User: I have a nanobody design against the mRNA interferase YafQ from Actinomycetes.

Starting nanobody: QLQLVESGGGLVQAGGSLRLSCTASGSVDYMGWFRQGPGKEREFVAYILLLFGIMYYADSVKGRFTISRDNAKNTLYLQMNSLKSEDTAVYYCAASEGYRRSNLVWGKGTRVTVSS

Target: MPEREIAYRPAFLRDVKRLKRKHYDMEALKTAIQAVADRRADWLRQHRDHQLTGNLSAYRELHIAADWLLLYTIESDGTLVLARTGSHDQLL

This is the structural model for those sequences.
Amino acid sequence: MPEREIAYRPAFLRDVKRLKRKHYDMEALKTAIQAVADRRADWLRQHRDHQLTGNLSAYRELHIAADWLLLYTIESDGTLVLARTGSHDQLL
Amino acid sequence: QLQLVESGGGLVQAGGSLRLSCTASGSVDYMGWFRQGPGKEREFVAYILLLFGIMYYADSVKGRFTISRDNAKNTLYLQMNSLKSEDTAVYYCAASEGYRRSNLVWGKGTRVTVSS
Repeated sequence: MPEREIAYRPAFLRDVKRLKRKHYDMEALKTAIQAVADRRADWLRQHRDHQLTGNLSAYRELHIAADWLLLYTIESDGTLVLARTGSHDQLL
Repeated sequence: QLQLVESGGGLVQAGGSLRLSCTASGSVDYMGWFRQGPGKEREFVAYILLLFGIMYYADSVKGRFTISRDNAKNTLYLQMNSLKSEDTAVYYCAASEGYRRSNLVWGKGTRVTVSS
């Protein structure tokens, strides 16, 4: 099995379609996803990976680039669930 | 309803190659290959997350098997090289859409027999 199984929420898929239409760098998004899946600790620290607070405390957030976030969860079985991606205003 | 049709199985000598195909009847978010050898549990072989083309392989097949996809034909391929007798199994295509990893749709399977 891969290091983490990866799943997508429907909202994540819609976010990606929107970002593709706006010509965002999809390789940067892929790199971020792989970094979480592979537990690349130095990469995650550099990209300010952290747990959110309040009613979003189940989620973690990292910064792919300026004003470009990836929101995700790690389920108890180790599965990486990709929740949302986009700007702060769109997600939070 | 989603249906998966595999093909390409057969008898091959050790060291040989085979290419398996799986065509999906509808939209999927990930597809993969599993196998079940004689007297063994079904085990993961490889899969692809279709949105980004992210690919994963079981350690036992890394470097020998390659997964690929033809999006226009909605078809997943498994190129198997340097085959070993331990690769003898029924190979199953599996797929799902969205957030449904536990609800995989399975093909009927295609038999691969590797003779020494």

How does it sit?

Reply: The prediction finds no reliable placement for it on YafQ. Structures and effects on binding are all computed rather than measured, with each outcome reflecting how a structure prediction rates the interface. Residues are numbered sequentially along each chain, without an antibody scheme. Each round is compared with the reference, the best design so far.

User: What does Tyr56→Trp do in the nanobody?

Reply: It leaves predicted binding about the same, so the start remains the reference. Neither ring gives the binder a settled position, which leaves no contacts to compare.

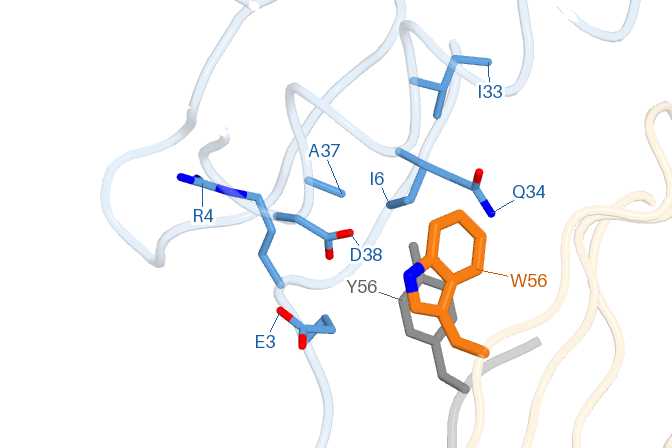
Tyr56→Trp, with the old side chain in gray, the new one in orange, and target residues including Ile6, Gln34 and Asp38 in blue. Here and below, any dashes link polar atoms that lie close in one sampled model; the text follows the consensus of the predictions, so the two can differ.

User: And Phe52→Leu/Gly53→Ser?

Reply: The pair is predicted to strengthen binding and becomes the reference. The binder now has a defined position, with its Leu52 against target Leu29 and its Ser53 making a backbone hydrogen bond to target Lys30. Leucine may fit this helical surface better than a bulky ring, and serine may restrain a loop that glycine leaves flexible. Neither mutation can take the credit separately.

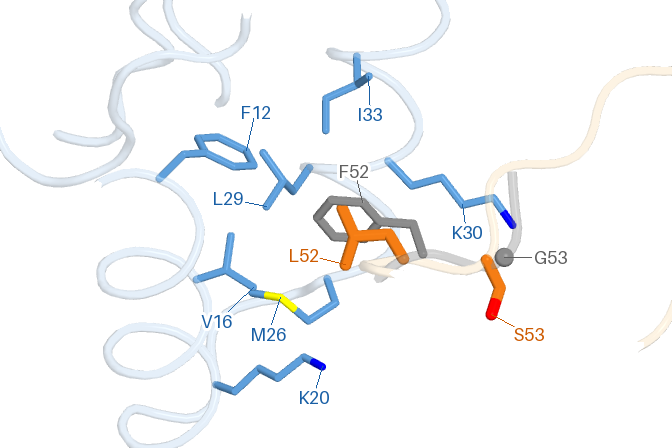
Phe52→Leu/Gly53→Ser with target Phe12, Met26, Leu29 and Lys30.

User: What about Tyr99→Leu?

Reply: Predicted binding is essentially unchanged, and the reference keeps Tyr99. Like tyrosine, leucine makes a backbone-to-backbone hydrogen bond with target Tyr8 and rests against target Tyr8 and Pro10. It also reaches target Arg9, while binder Asp29 loses its hydrogen bond to target Tyr8. A main-chain bond needs no particular side chain, which may explain the tolerance.

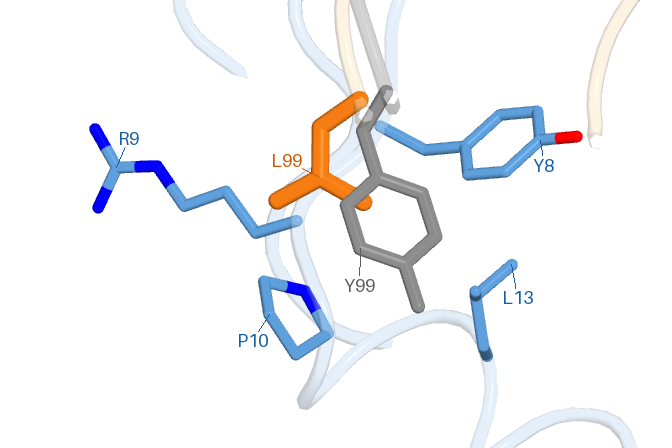
Tyr99→Leu beside target Tyr8, Arg9 and Pro10.

User: How does Tyr99→His compare?

Reply: It too is predicted to be neutral, so the reference stands. Histidine still lies against target Tyr8, but loses the backbone bond and the contact with target Pro10. The contacts do not explain why this costs so little.

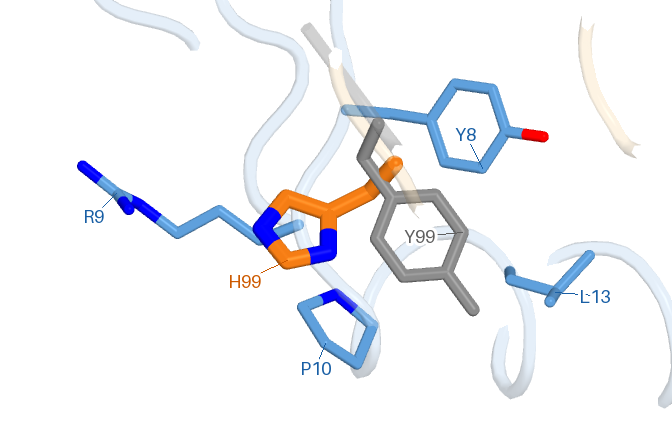
Tyr99→His beside target Tyr8, Arg9 and Pro10.

User: What happens with Tyr47→His/Tyr99→Arg/Arg100→Leu?

Reply: That is a predicted loss, and it is not kept. Binder residue 47 leaves target Pro2. The salt bridge to target Glu75 passes from binder Arg100 to the new Arg99, which touches target Ala7 but gives up tyrosine's backbone bond and packing. Binder Leu100 only grazes target Glu5, Ile6 and Ala7, and binder Leu51 loses target Tyr8. Relocating the salt bridge apparently cannot offset these losses.

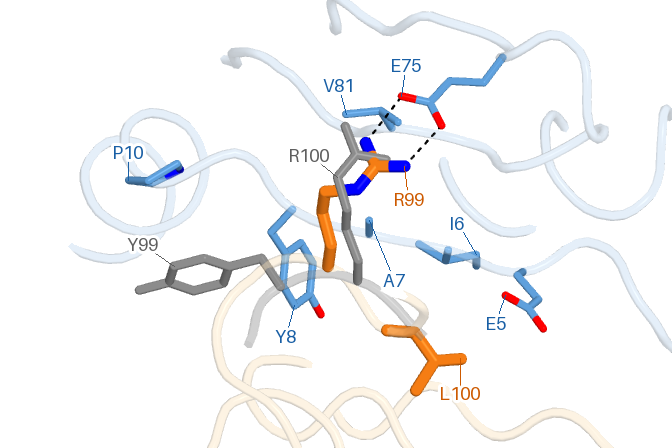
Tyr99→Arg/Arg100→Leu with target Ala7, Tyr8, Pro10 and Glu75.

User: And Leu49→Asp/Arg100→Tyr?

Reply: It is predicted to weaken binding greatly and is discarded. In the reference, binder Leu49 lies against target Ile6 and Tyr8, and binder Arg100 pairs with target Glu75. The variant cannot be placed reliably. Putting a charge on a hydrophobic patch or removing the salt bridge could each be responsible.

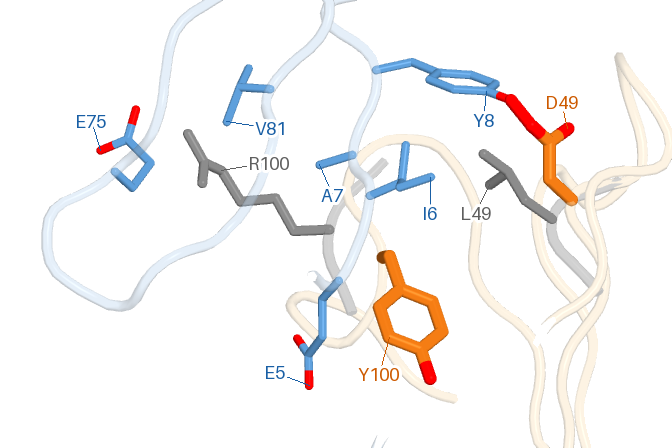
Leu49→Asp/Arg100→Tyr with target Ile6, Tyr8 and Glu75.

User: What does Leu52→Tyr do?

Reply: It brings a large predicted loss, so Leu52 stays. Leucine nestles against target Leu29, whereas tyrosine leaves the binder without a settled position. The site may be too tight for a ring, consistent with the unplaced starting design having phenylalanine here.

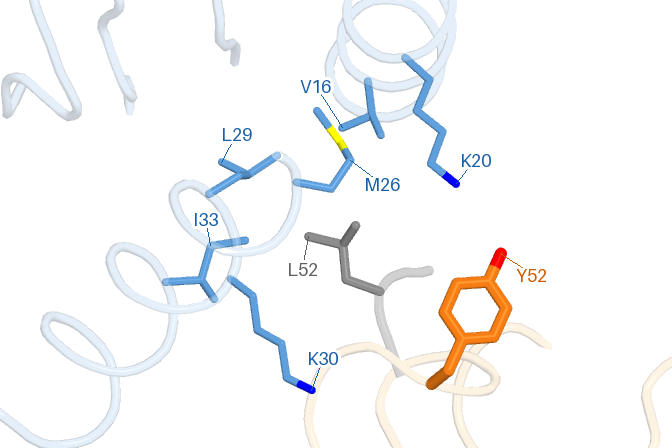
Leu52→Tyr laid onto the reference's pose, near target Met26, Leu29 and Lys30.

User: What about Tyr47→Val/Leu52→Tyr/Arg101→Asn?

Reply: This is also predicted to weaken binding sharply, and the reference holds. No dependable placement remains. Previously, binder Tyr47 touched target Pro2, binder Leu52 touched target Leu29, and binder Arg101 formed a salt bridge with target Glu5. Since Leu52→Tyr alone does similar damage, this says little about the other mutations.

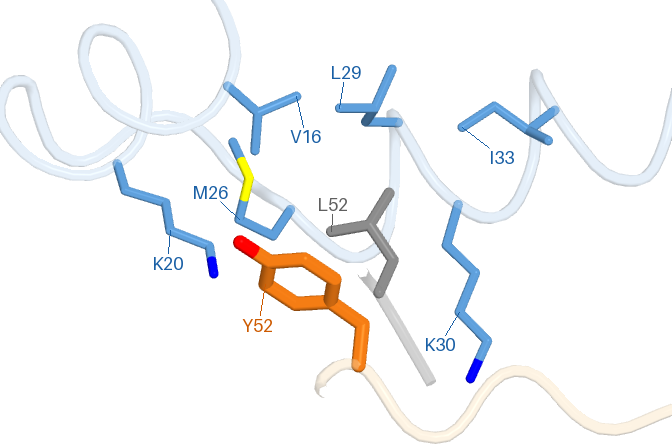
Leu52→Tyr from this variant, laid onto the reference's pose near target Met26, Leu29 and Ile33.

User: And Leu51→Met/Ile54→Gln/Tyr99→Val?

Reply: The predicted loss is large, and none is carried forward. In the reference, binder Leu51 sits among target Tyr8, Phe12, Leu13 and Val16, and binder Ile54 lies along target Lys30, Ile33 and Gln34. The variant has no clear position. Flexible methionine and polar glutamine may fill those sites poorly, or valine may disturb the pairing with target Tyr8, but the effects cannot be separated.

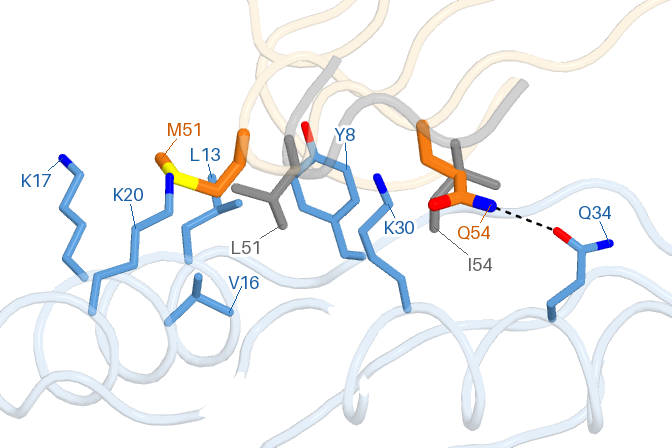
Leu51→Met/Ile54→Gln with target Tyr8, Leu13, Val16, Lys30 and Gln34.

User: How does Tyr47→Val/Leu52→Ile fare?

Reply: It is predicted to weaken binding greatly and is dropped. The placement that brings these residues to target Pro2 and Leu29 becomes uncertain. Valine may be too short to replace tyrosine, or isoleucine, which branches closer to the backbone than leucine, may have an unsuitable shape.

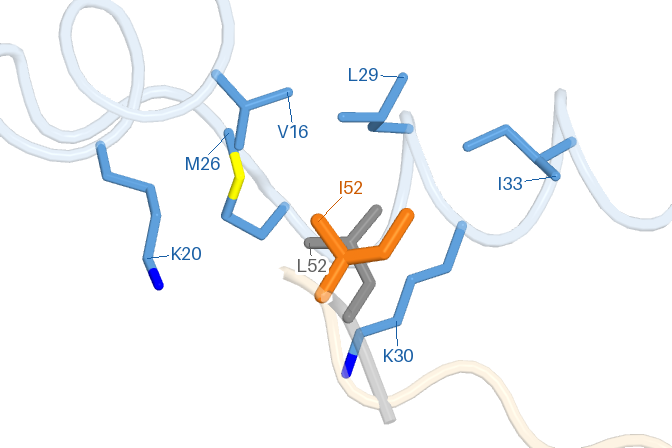
Leu52→Ile near target Val16, Met26 and Leu29.

User: What of Leu51→Phe/Leu52→Gln/Arg101→Lys?

Reply: Another large predicted loss leaves the reference unchanged. The variant finds no convincing fit. Phenylalanine may crowd the hydrophobic patch around target Phe12, and glutamine puts a polar amide where leucine met target Leu29. Lysine keeps the charge that paired with target Glu5, but its own effect is unknown.

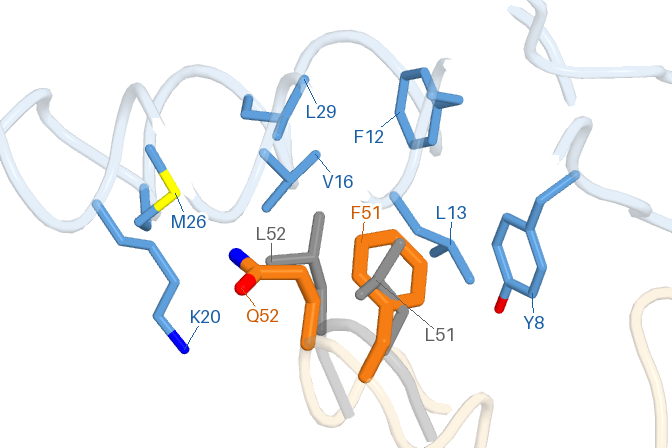
Leu51→Phe/Leu52→Gln with target Tyr8, Phe12, Val16 and Leu29.

User: What does Arg101→Trp do?

Reply: It gives a large predicted gain and becomes the reference. Tryptophan still lies against target Glu5, although the salt bridge is gone. Elsewhere, binder Tyr56 gains packing and a hydrogen bond with target Asp38, while binder Leu49 and Tyr56 both leave target Ile6. The benefit may come from this resettling of the interface, and the old salt bridge appears dispensable.

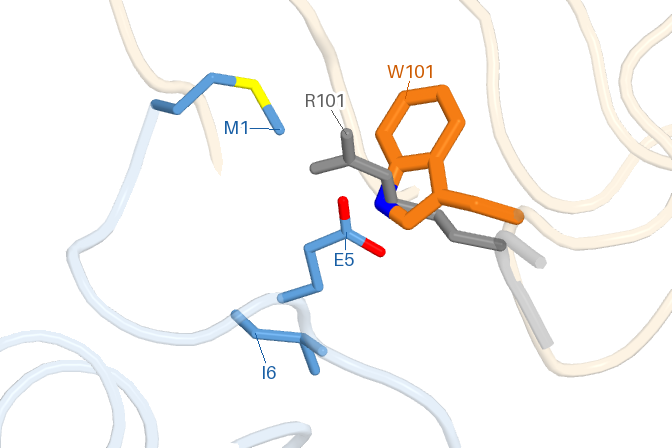
Arg101→Trp with target Met1, Glu5 and Ile6.

User: And Glu97→Thr?

Reply: It is predicted to strengthen binding and joins the reference. Neither side chain touches the target consistently, so contacts do not explain the gain. An indirect effect on the binder's loop is possible.

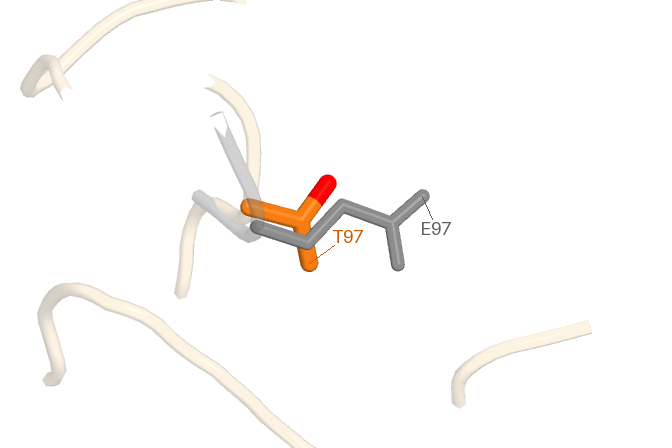
Glu97→Thr, with no target residue near enough to draw.

User: What about Tyr99→Asn/Arg100→Leu?

Reply: That is a large predicted loss, and it is set aside. Binder residue 99 loses its backbone bond to target Tyr8 and its packing against target Tyr8 and Pro10, while binder residue 100 loses the salt bridge to target Glu75. Both replacements merely brush target Ile6 and Ala7. Binder Tyr56 returns to target Ile6, and binder Ile54 leaves target Gln34. The loop seems to lose its grip on the target strand.

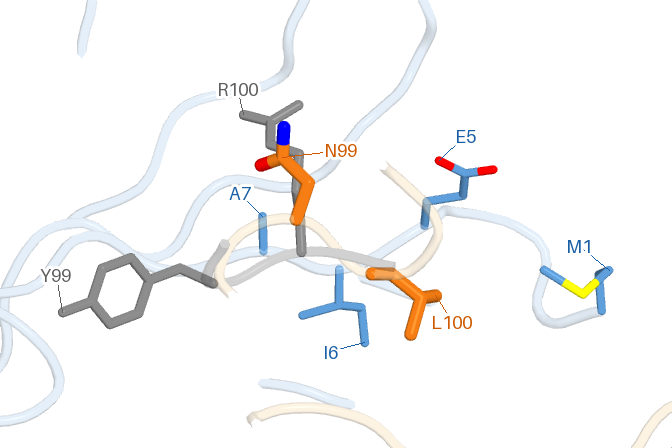
Tyr99→Asn/Arg100→Leu, with the old binder laid onto the new pose near target Glu5, Ile6 and Ala7.

User: How does Ile54→Ser do?

Reply: It is predicted to weaken binding greatly, so Ile54 stays. Isoleucine covers target Lys30, Ile33 and Gln34, and with serine the binder cannot be placed with confidence. A small polar residue probably offers too little nonpolar surface to this helix.

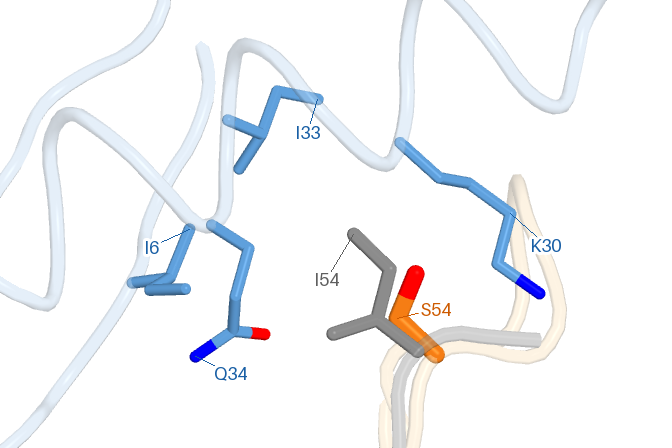
Ile54→Ser with target Lys30, Ile33 and Gln34.

User: And Leu49→Met/Leu50→Ile/Tyr99→His?

Reply: This is a predicted gain and becomes the reference. Binder Met49 keeps leucine's contact with target Tyr8, and binder residue 50 has no lasting contact before or after. Binder His99 retains tyrosine's backbone bond and packing, and adds a hydrogen bond to the backbone of target Tyr8. Binder Tyr30 now rests on that tyrosine, while binder Asp29 loses its hydrogen bond to it. Binder Leu52 trades target Met26 for Phe12. Histidine alone is neutral in an earlier reference, so the credit belongs to the set.

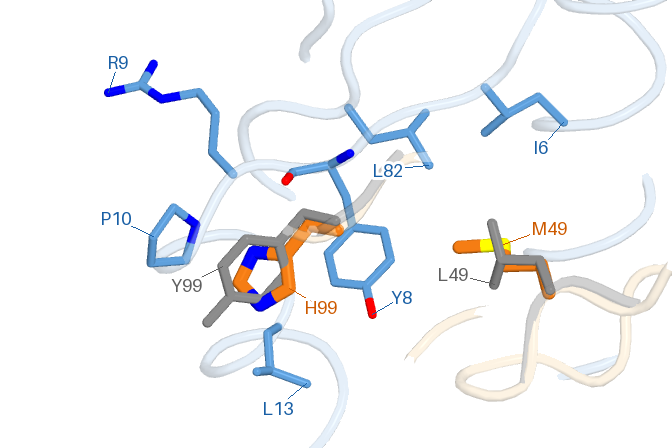
Leu49→Met/Tyr99→His with target Ile6, Tyr8 and Pro10.

User: Which design comes out best overall?

Reply: This reference does, with a large predicted gain over the start and a confidently modelled interface. It carries Leu49→Met/Leu50→Ile/Phe52→Leu/Gly53→Ser/Glu97→Thr/Tyr99→His/Arg101→Trp.

Final nanobody: QLQLVESGGGLVQAGGSLRLSCTASGSVDYMGWFRQGPGKEREFVAYIMILLSIMYYADSVKGRFTISRDNAKNTLYLQMNSLKSEDTAVYYCAASTGHRWSNLVWGKGTRVTVSS

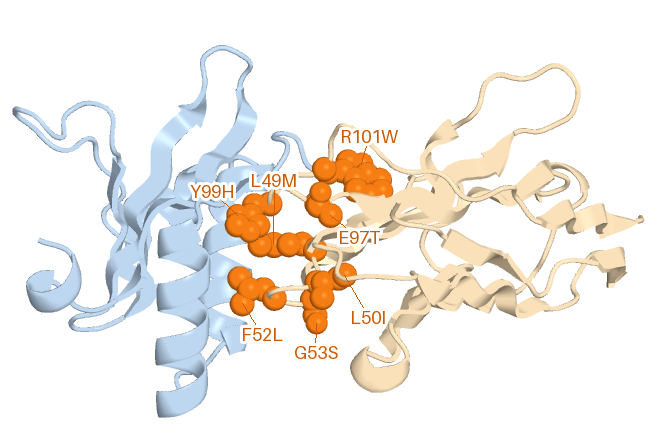
The whole final complex, with the target in pale blue, the binder in pale orange, and side chains that differ from the start as orange spheres.

User: So what does this target want from a binder?

Reply: Against the target's helices, the predictions favor aliphatic side chains. Binder Leu51 fills the patch of target Tyr8, Phe12, Leu13 and Val16, binder Leu52 meets target Phe12 and Leu29, and binder Ile54 covers target Lys30, Ile33 and Gln34. Backbone hydrogen bonds tie this loop to target Lys20 and Lys30.

Along the target's strands, they favor leucine or methionine at binder position 49, histidine, tyrosine or leucine at 99 against target Tyr8, and arginine at 100 for target Glu75. Binder Phe44, Tyr47 and Tyr56 cover the target's N-terminus, with Tyr56 also bonding to target Asp38. Binder Trp101 and Thr97 are favored too, although neither is among the final design's steady contacts.

The clearest things to avoid in the binder are tyrosine at 52 and serine at 54, each a large predicted loss alone. Aspartate at 49 and replacements of Tyr47, Leu51 or Arg100 also accompany predicted losses, but that evidence comes only from combined mutations.